# Editing an antibody Fv against Treponema pallidum CheY

Target, the chemotaxis protein CheY: MISKQDFPTINDRVPAGQKPNGAPYRVLVVDDSMFVSKQIGQILTSEGYEVADTAVDGVDGVEKYKAMSPGVDLVTMDITMPKMDGITALEKILEFDKNAKVVIISALGKEELVKKALLLGAKNYIVKPLDRKKVLERIASVLK

Starting Fv: VH: QVQLQESGPGLVKPSETLSLTCTVSGFSVSRASWHWVRQAPGKGLEWLGVILNAGLREYNTPFTSRLTISVDTSKNQFSLKLSSVTAADTAVYYCARNEYDALAHWGQGTLVTVSS VL: EIVLTQSPDFQSVTPKEKVTITCRASQSVSSYLHWYQQKPDQSPKLLIKHATTLESGIPSRFSGSGSGTDFTLTINSLEAEDAATYYCQQTYQMPLTFGQGTKLEIK

In silico complex, binder last:
Amino acid sequence: MISKQDFPTINDRVPAGQKPNGAPYRVLVVDDSMFVSKQIGQILTSEGYEVADTAVDGVDGVEKYKAMSPGVDLVTMDITMPKMDGITALEKILEFDKNAKVVIISALGKEELVKKALLLGAKNYIVKPLDRKKVLERIASVLK
Amino acid sequence: QVQLQESGPGLVKPSETLSLTCTVSGFSVSRASWHWVRQAPGKGLEWLGVILNAGLREYNTPFTSRLTISVDTSKNQFSLKLSSVTAADTAVYYCARNEYDALAHWGQGTLVTVSS
Amino acid sequence: EIVLTQSPDFQSVTPKEKVTITCRASQSVSSYLHWYQQKPDQSPKLLIKHATTLESGIPSRFSGSGSGTDFTLTINSLEAEDAATYYCQQTYQMPLTFGQGTKLEIK
């Protein structure tokens, strides 16, 4: 997909970030890196998703998820945050909302943590460095 | 209301491939992680492996060369193939689904006998 | 791999008594330990998750305790229907493993 770079023609493709009713899927982005959060946000908004909020660590992410519930359709959760175990944040979110849709974002070489997150109930994962196509594919597969 | 049902041949010859299917109803097979567990007659439970969310597979160490777990989303099923079977593979085979990480949902089990 | 050792292997018990089954892990599993009941010719049934949390629909006479390496399943005032084999399971790390089982029979 792309947007306006090659218009003036109207693109009739429905962005992947839209629900059947036309409203955007709302995503909470949890990452302690402002650069990574911005990168994920740009990828998401380019396909019509709404970034509902960003959170700077797992405690912040859990609090914001609870405060906005049921208004969050998906969470992207960095599992490799150095100060807070992303596994713990995942568990707390799922304890609050067993239907929460969490996609783990992981550094290369953290396969065991990714497997643990998936076993605990994460719905998908993405390995850095972020590739726009793969990010969107993995998120879309969770929302279908 | 999640229901799991194992199916497949009850008798398999040595050296052949044991093939079982678990049919899932009340829940999408693509939305969870799915396990196979077996129990030899009179013995304890043995975890065989899992196909995790997103398609990652983990197999118990003795089975890494012989076991394949796969998913068929069009039929809402997942399956087990165990190659090169011997009498030691005679067991009741269960499919299961975890909630969080505990195996909350089990099929009723199917006995597979490996015999000439 | 993490080995779970249950004790005892077998116990003959009298109704109304308190029964304790232990599970010891070869290394810490934190609280990622679960208990299952299996009656003859039946599938295992989840009783306790995360060491202490009673699964919905399980009688309150069942309880679990422990963390790390030492875990206990307790049946307070045993009922005849509790005659079964009990297994612990860890999910702390792959491969997932079960204890060898504890069979309870009614005297």

The site centred on a helical stretch of CheY carrying K115, K116, L118, L119 and L120, flanked by E91 and L94 and by K123, N124 and Y125. At the start, heavy L52 lay against K115, L118 and L119, heavy E58 formed a salt bridge with K115, and CDR-H3 reached L94, L119 and L120.

Antibody residues are marked heavy or light, and all others belong to CheY. Numbering is sequential along each chain. All structures and binding effects here were computed, and however plausible, none was measured. Each design was built on the best one so far, called the baseline, and compared with it.

## Heavy R31G + heavy L56F

Heavy R31G + heavy L56F ranked about level with the starting Fv, which remained the baseline. Heavy G31 traded the arginine's hydrogen bond to the K144 backbone for one from its own backbone to K123. Heavy F56 kept the leucine's contacts with L118 and Y125 and added K115, with no net benefit to the pair.

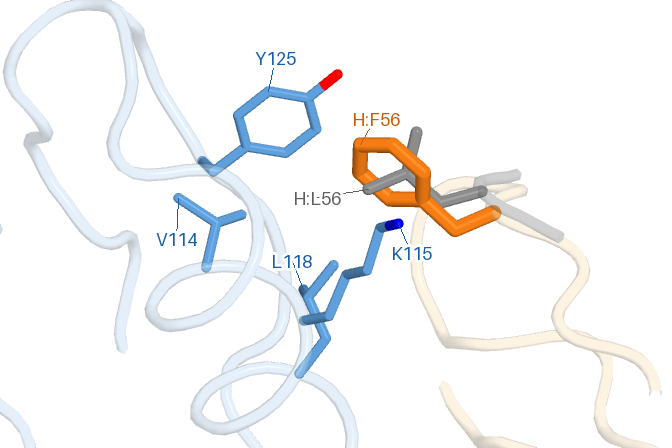
Heavy L56F beside V114, K115, L118 and Y125, with the old side chain gray, the new one orange and target residues blue. Each close-up shows one of several predicted models, with close polar atoms joined by dashes; the text follows the consensus of the predictions, so the two can differ.

## Heavy A102Q + light Q93S

The modelled interface improved with heavy A102Q + light Q93S, and this design became the baseline. Neither position contacted CheY consistently, before or after, so the effect was probably indirect. Heavy D101 gained a backbone-to-backbone hydrogen bond with L119, and light M94 settled against the same leucine. Heavy Y100 moved its hydrogen bond from the L94 backbone to that of K98, while heavy N53 left K123.

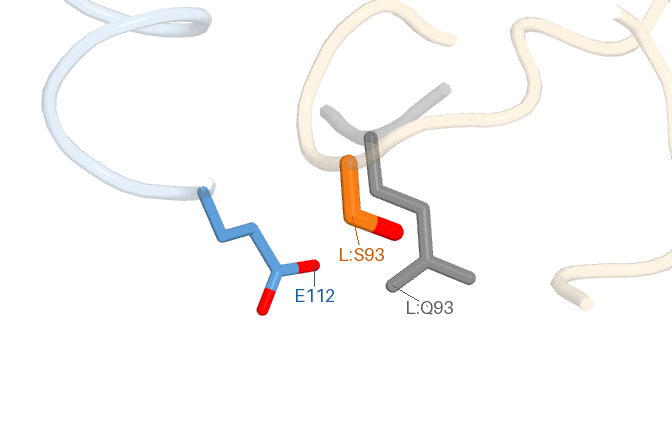
Light Q93S, shown with CheY E112.

## Heavy R31G + light Y92N

Heavy R31G + light Y92N left predicted binding essentially unchanged and was not kept. Heavy G31 again exchanged K144 for K123. Light N92 hydrogen-bonded to K116, as the tyrosine had through its backbone. New packing in CDR-H2 may have offset hydrogen bonds lost in CDR-H3.

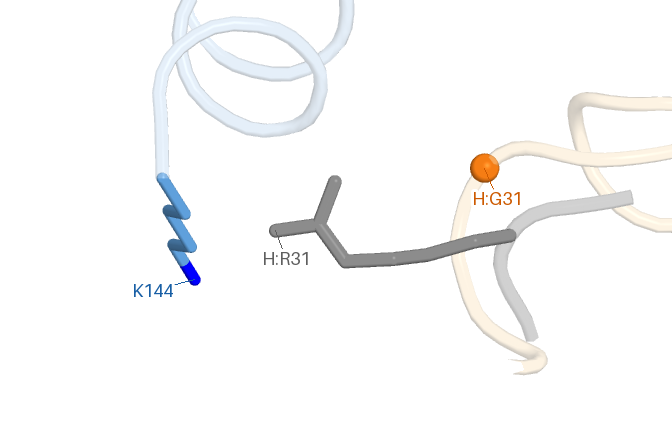
Heavy R31G, shown with CheY K144.

## Heavy Y100R

Heavy Y100R was predicted to strengthen binding and was carried forward. The CDR-H3 tyrosine had rested on L94 and bonded to the K98 backbone. Arginine bonded to the L94 backbone instead and lay against both L94 and L120. Its shape plausibly suited this spot: a long aliphatic stem can cover leucines while the tip donates a hydrogen bond to a carbonyl.

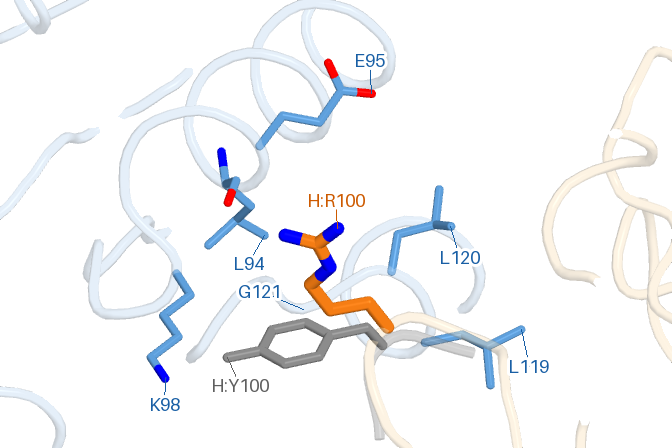
Heavy Y100R among L94, E95, K98, L119, L120 and G121.

## Heavy H35G + heavy R100L + light L96I

Heavy H35G + heavy R100L + light L96I ranked far worse and was discarded. The model could not place this Fv reliably, so there were no new contacts to interpret. Leucine cannot make the side-chain hydrogen bonds available to heavy R100. Heavy H35 and light L96 had only grazed L119, but changing them may have disturbed support for the loops.

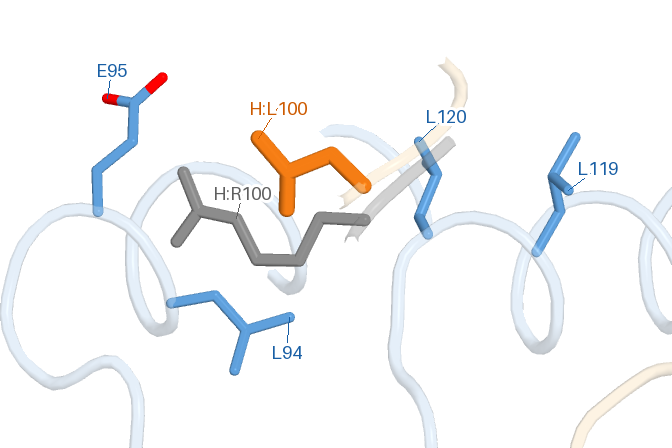
Heavy R100L with L94, E95, L119 and L120.

## Heavy R57W

With heavy R57W the ranking hardly moved, and the baseline stood. The CDR-H2 arginine had only brushed K115. Tryptophan hydrogen-bonded to that lysine through its backbone, an interaction that needs no indole ring.

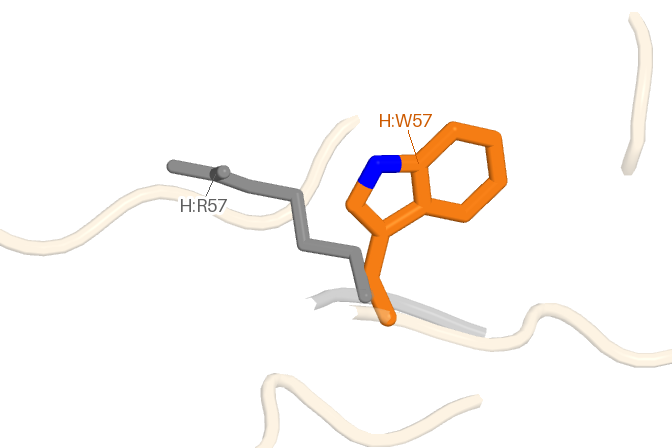
Heavy R57W, with no target residue near enough to draw.

## Heavy L56F + heavy R100Y + light M94F

By the model, heavy L56F + heavy R100Y + light M94F was less likely to bind, and it was dropped. Heavy F56 extended its packing to E111, V114 and K115, and light F94 reached K115 as well as L119. Heavy Y100 stayed on L94 but lost L120 and bonded to the E91 backbone instead. Heavy R31 also came near the like-charged K101. Undoing the helpful arginine edit was a likely cost, although the combination left the cause uncertain.

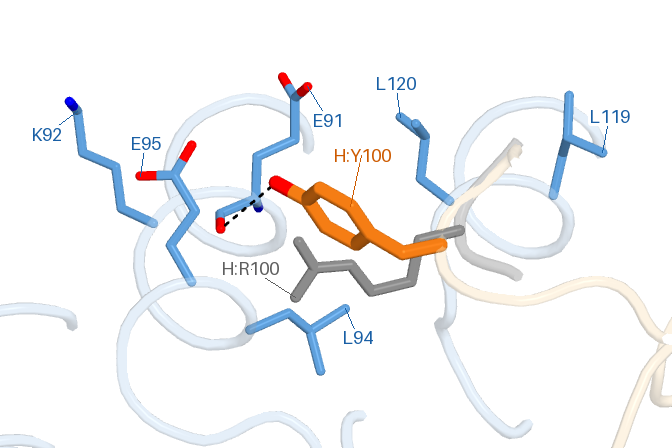
Heavy R100Y among E91, K92, L94, E95, L119 and L120.

## Heavy G55E + light S30G

Heavy G55E + light S30G made no appreciable difference to the ranking and was set aside. Neither the CDR-H2 position nor the CDR-L1 position held a lasting contact with CheY, with the old residue or the new.

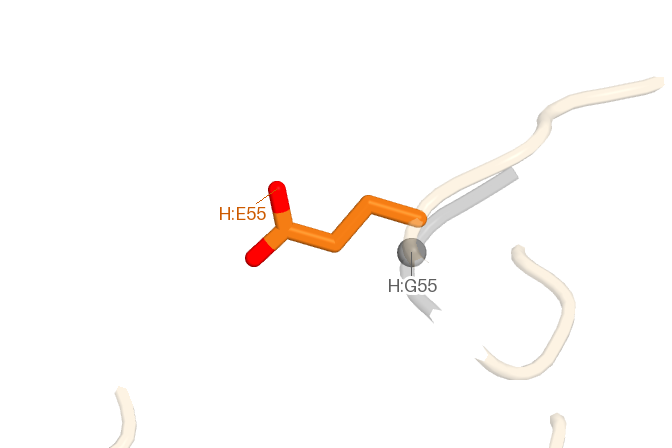
Heavy G55E, with no CheY residue within drawing range.

## Heavy R57T

Heavy R57T ranked on a par with the baseline and was not adopted. Like tryptophan, threonine replaced a marginal contact with a backbone hydrogen bond to K115. That such different residues behaved alike suggested the side chain mattered little in this background.

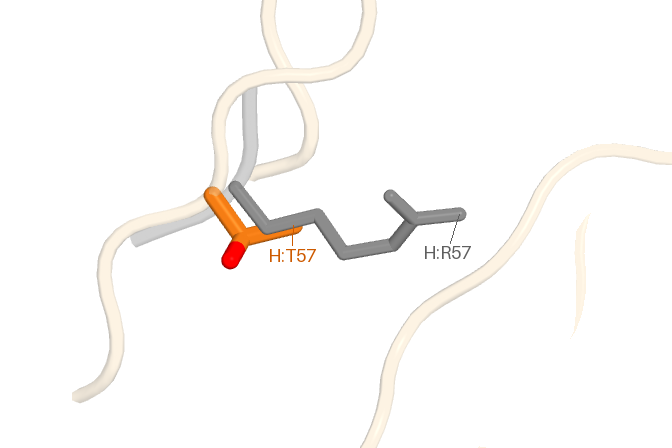
Heavy R57T, with no target residue close enough to appear.

## Heavy L52R

The modelled interface deteriorated sharply with heavy L52R, so the leucine stayed. It had nestled against K115, L118 and L119. Arginine instead bonded to the L118 and A122 backbones and lay against K123, close to another positive charge. The pose shifted, taking heavy A54 off Y125 and heavy L56 off L118 and Y125. The new hydrogen bonds apparently could not repay the lost hydrophobic packing and the charge repulsion.

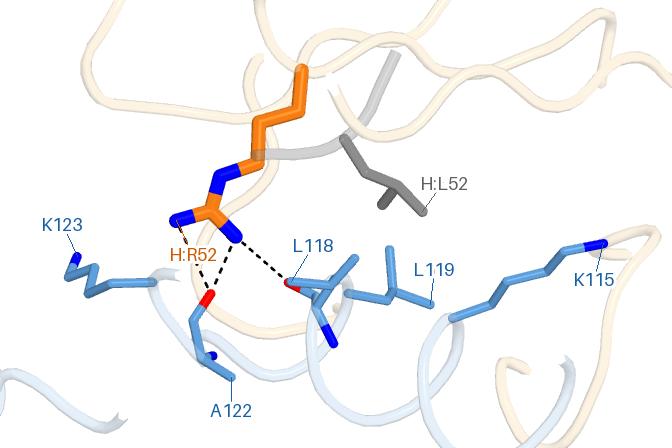
Heavy L52R among K115, L118, L119, A122 and K123.

## Heavy S33W

Heavy S33W was predicted to weaken binding greatly and was rejected. The small CDR-H1 serine had scarcely reached L118, whereas tryptophan pressed against L118 and K123 and bonded to the L118 backbone. Meanwhile heavy L52 lost L119, heavy L56 lost L118, and light Y92 lost its bond to K116. The bulky ring probably made its contacts at the expense of the surrounding fit.

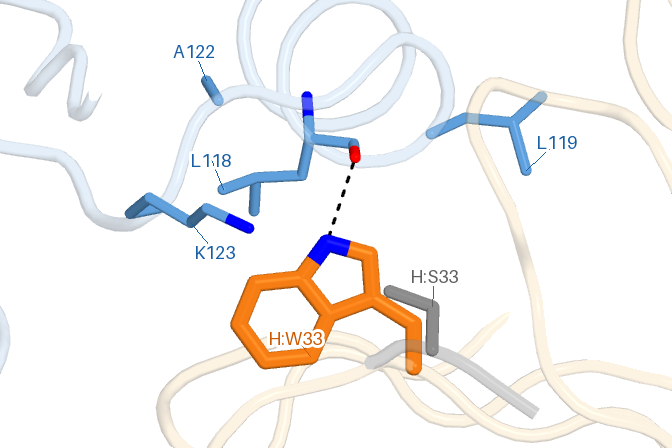
Heavy S33W beside L118, L119, A122 and K123.

## Heavy G55E + heavy R57T + light M94F

Heavy G55E + heavy R57T + light M94F ranked better and became the baseline. Where glycine had made no stable contact, heavy E55 formed a salt bridge with R138 and both packed against and hydrogen-bonded to Y125. Heavy T57 bonded to K115 through its backbone, and light F94 covered K115 in addition to L119. Heavy N53 gained L118 and N124, while heavy A54 left Y125 and heavy L56 exchanged L118 for K115.

Each edit had appeared before in a design that brought no gain, and the glutamate had then found no partner. The edits may therefore have cooperated to seat CDR-H2, and none could be credited alone.

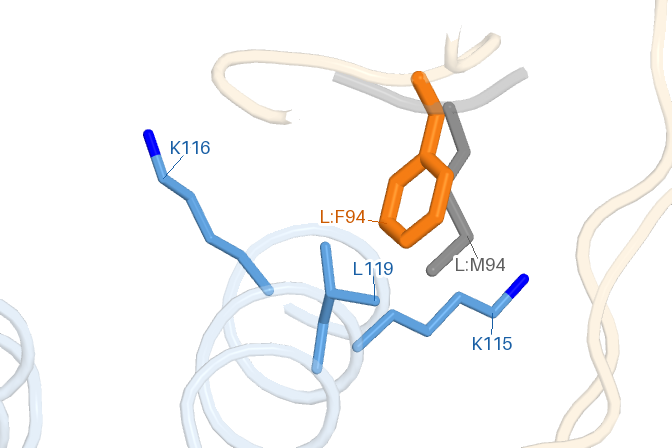
Light M94F beside K115, K116 and L119.

## Heavy E55I + heavy L56W + light L96I

Predicted binding weakened with heavy E55I + heavy L56W + light L96I, leaving the baseline in place. Heavy I55 still touched Y125 but lost the hydrogen bond to it and the salt bridge with R138. Heavy W56 spread onto E111 and V114, light I96 stayed on L119, and heavy T57 lost its bond to K115. The missing polar interactions may have outweighed the wider packing.

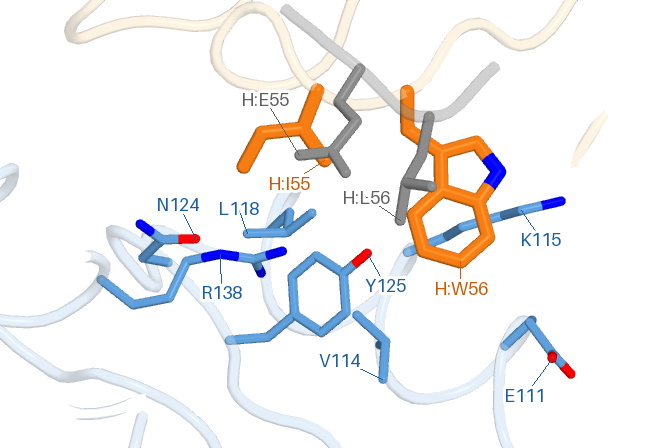
Heavy L56W + heavy E55I with E111, V114, K115, L118, N124, Y125 and R138.

## Heavy R100Q + light Y32H + light T91I

Heavy R100Q + light Y32H + light T91I ranked worse and was not retained. Heavy Q100 remained on L94 but lost L120, and its hydrogen bond moved to the K98 backbone. Light H32 preserved the bond to E91 without the tyrosine's packing on E91 and L120. Light I91, like the threonine, made only glancing contact. Uncovering L120 was a plausible cause.

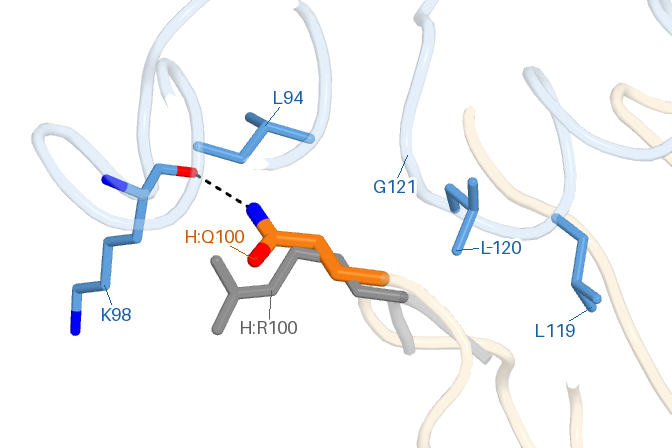
Heavy R100Q among L94, K98, L119, L120 and G121.

## The final design

The best design carried heavy G55E + R57T + Y100R + A102Q and light Q93S + M94F. It ranked far better than the starting Fv, and its interface was predicted with confidence.

Final Fv: VH: QVQLQESGPGLVKPSETLSLTCTVSGFSVSRASWHWVRQAPGKGLEWLGVILNAELTEYNTPFTSRLTISVDTSKNQFSLKLSSVTAADTAVYYCARNERDQLAHWGQGTLVTVSS VL: EIVLTQSPDFQSVTPKEKVTITCRASQSVSSYLHWYQQKPDQSPKLLIKHATTLESGIPSRFSGSGSGTDFTLTINSLEAEDAATYYCQQTYSFPLTFGQGTKLEIK

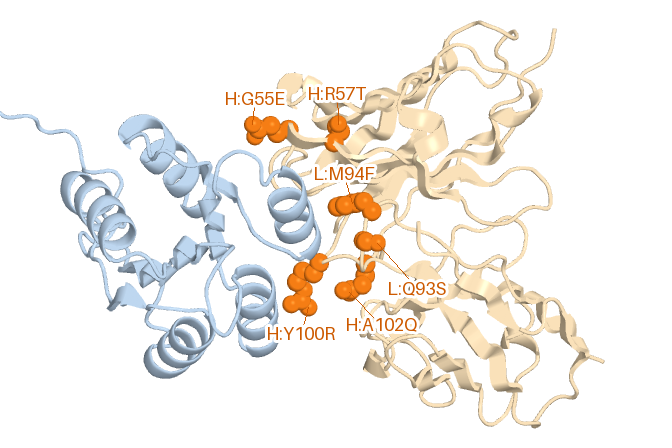
The final complex, with CheY pale blue, the Fv pale orange and side chains that differ from the start as orange spheres.

## What the predictions favored

The predictions favored close, largely hydrophobic cover for L118, L119 and the stem of K115, shared among heavy L52, light F94 and light L96. Heavy N98 and heavy D101 held the L119 backbone by hydrogen bonds. At heavy position 100, a long side chain with a donor tip fared best: arginine spanned L94 and L120, while the aromatic light Y32 linked E91 and L120. Around this core, the preferred design paired acids with CheY's bases, heavy E55 with R138 and heavy E58 with K115.

The clearest things to avoid were arginine at heavy 52 and a bulky residue such as tryptophan at heavy 33. Every design that replaced heavy R100 or heavy E55 also ranked worse, though always with other edits present. Aromatics at heavy 56 widened the packing, yet no design carrying one improved on its baseline.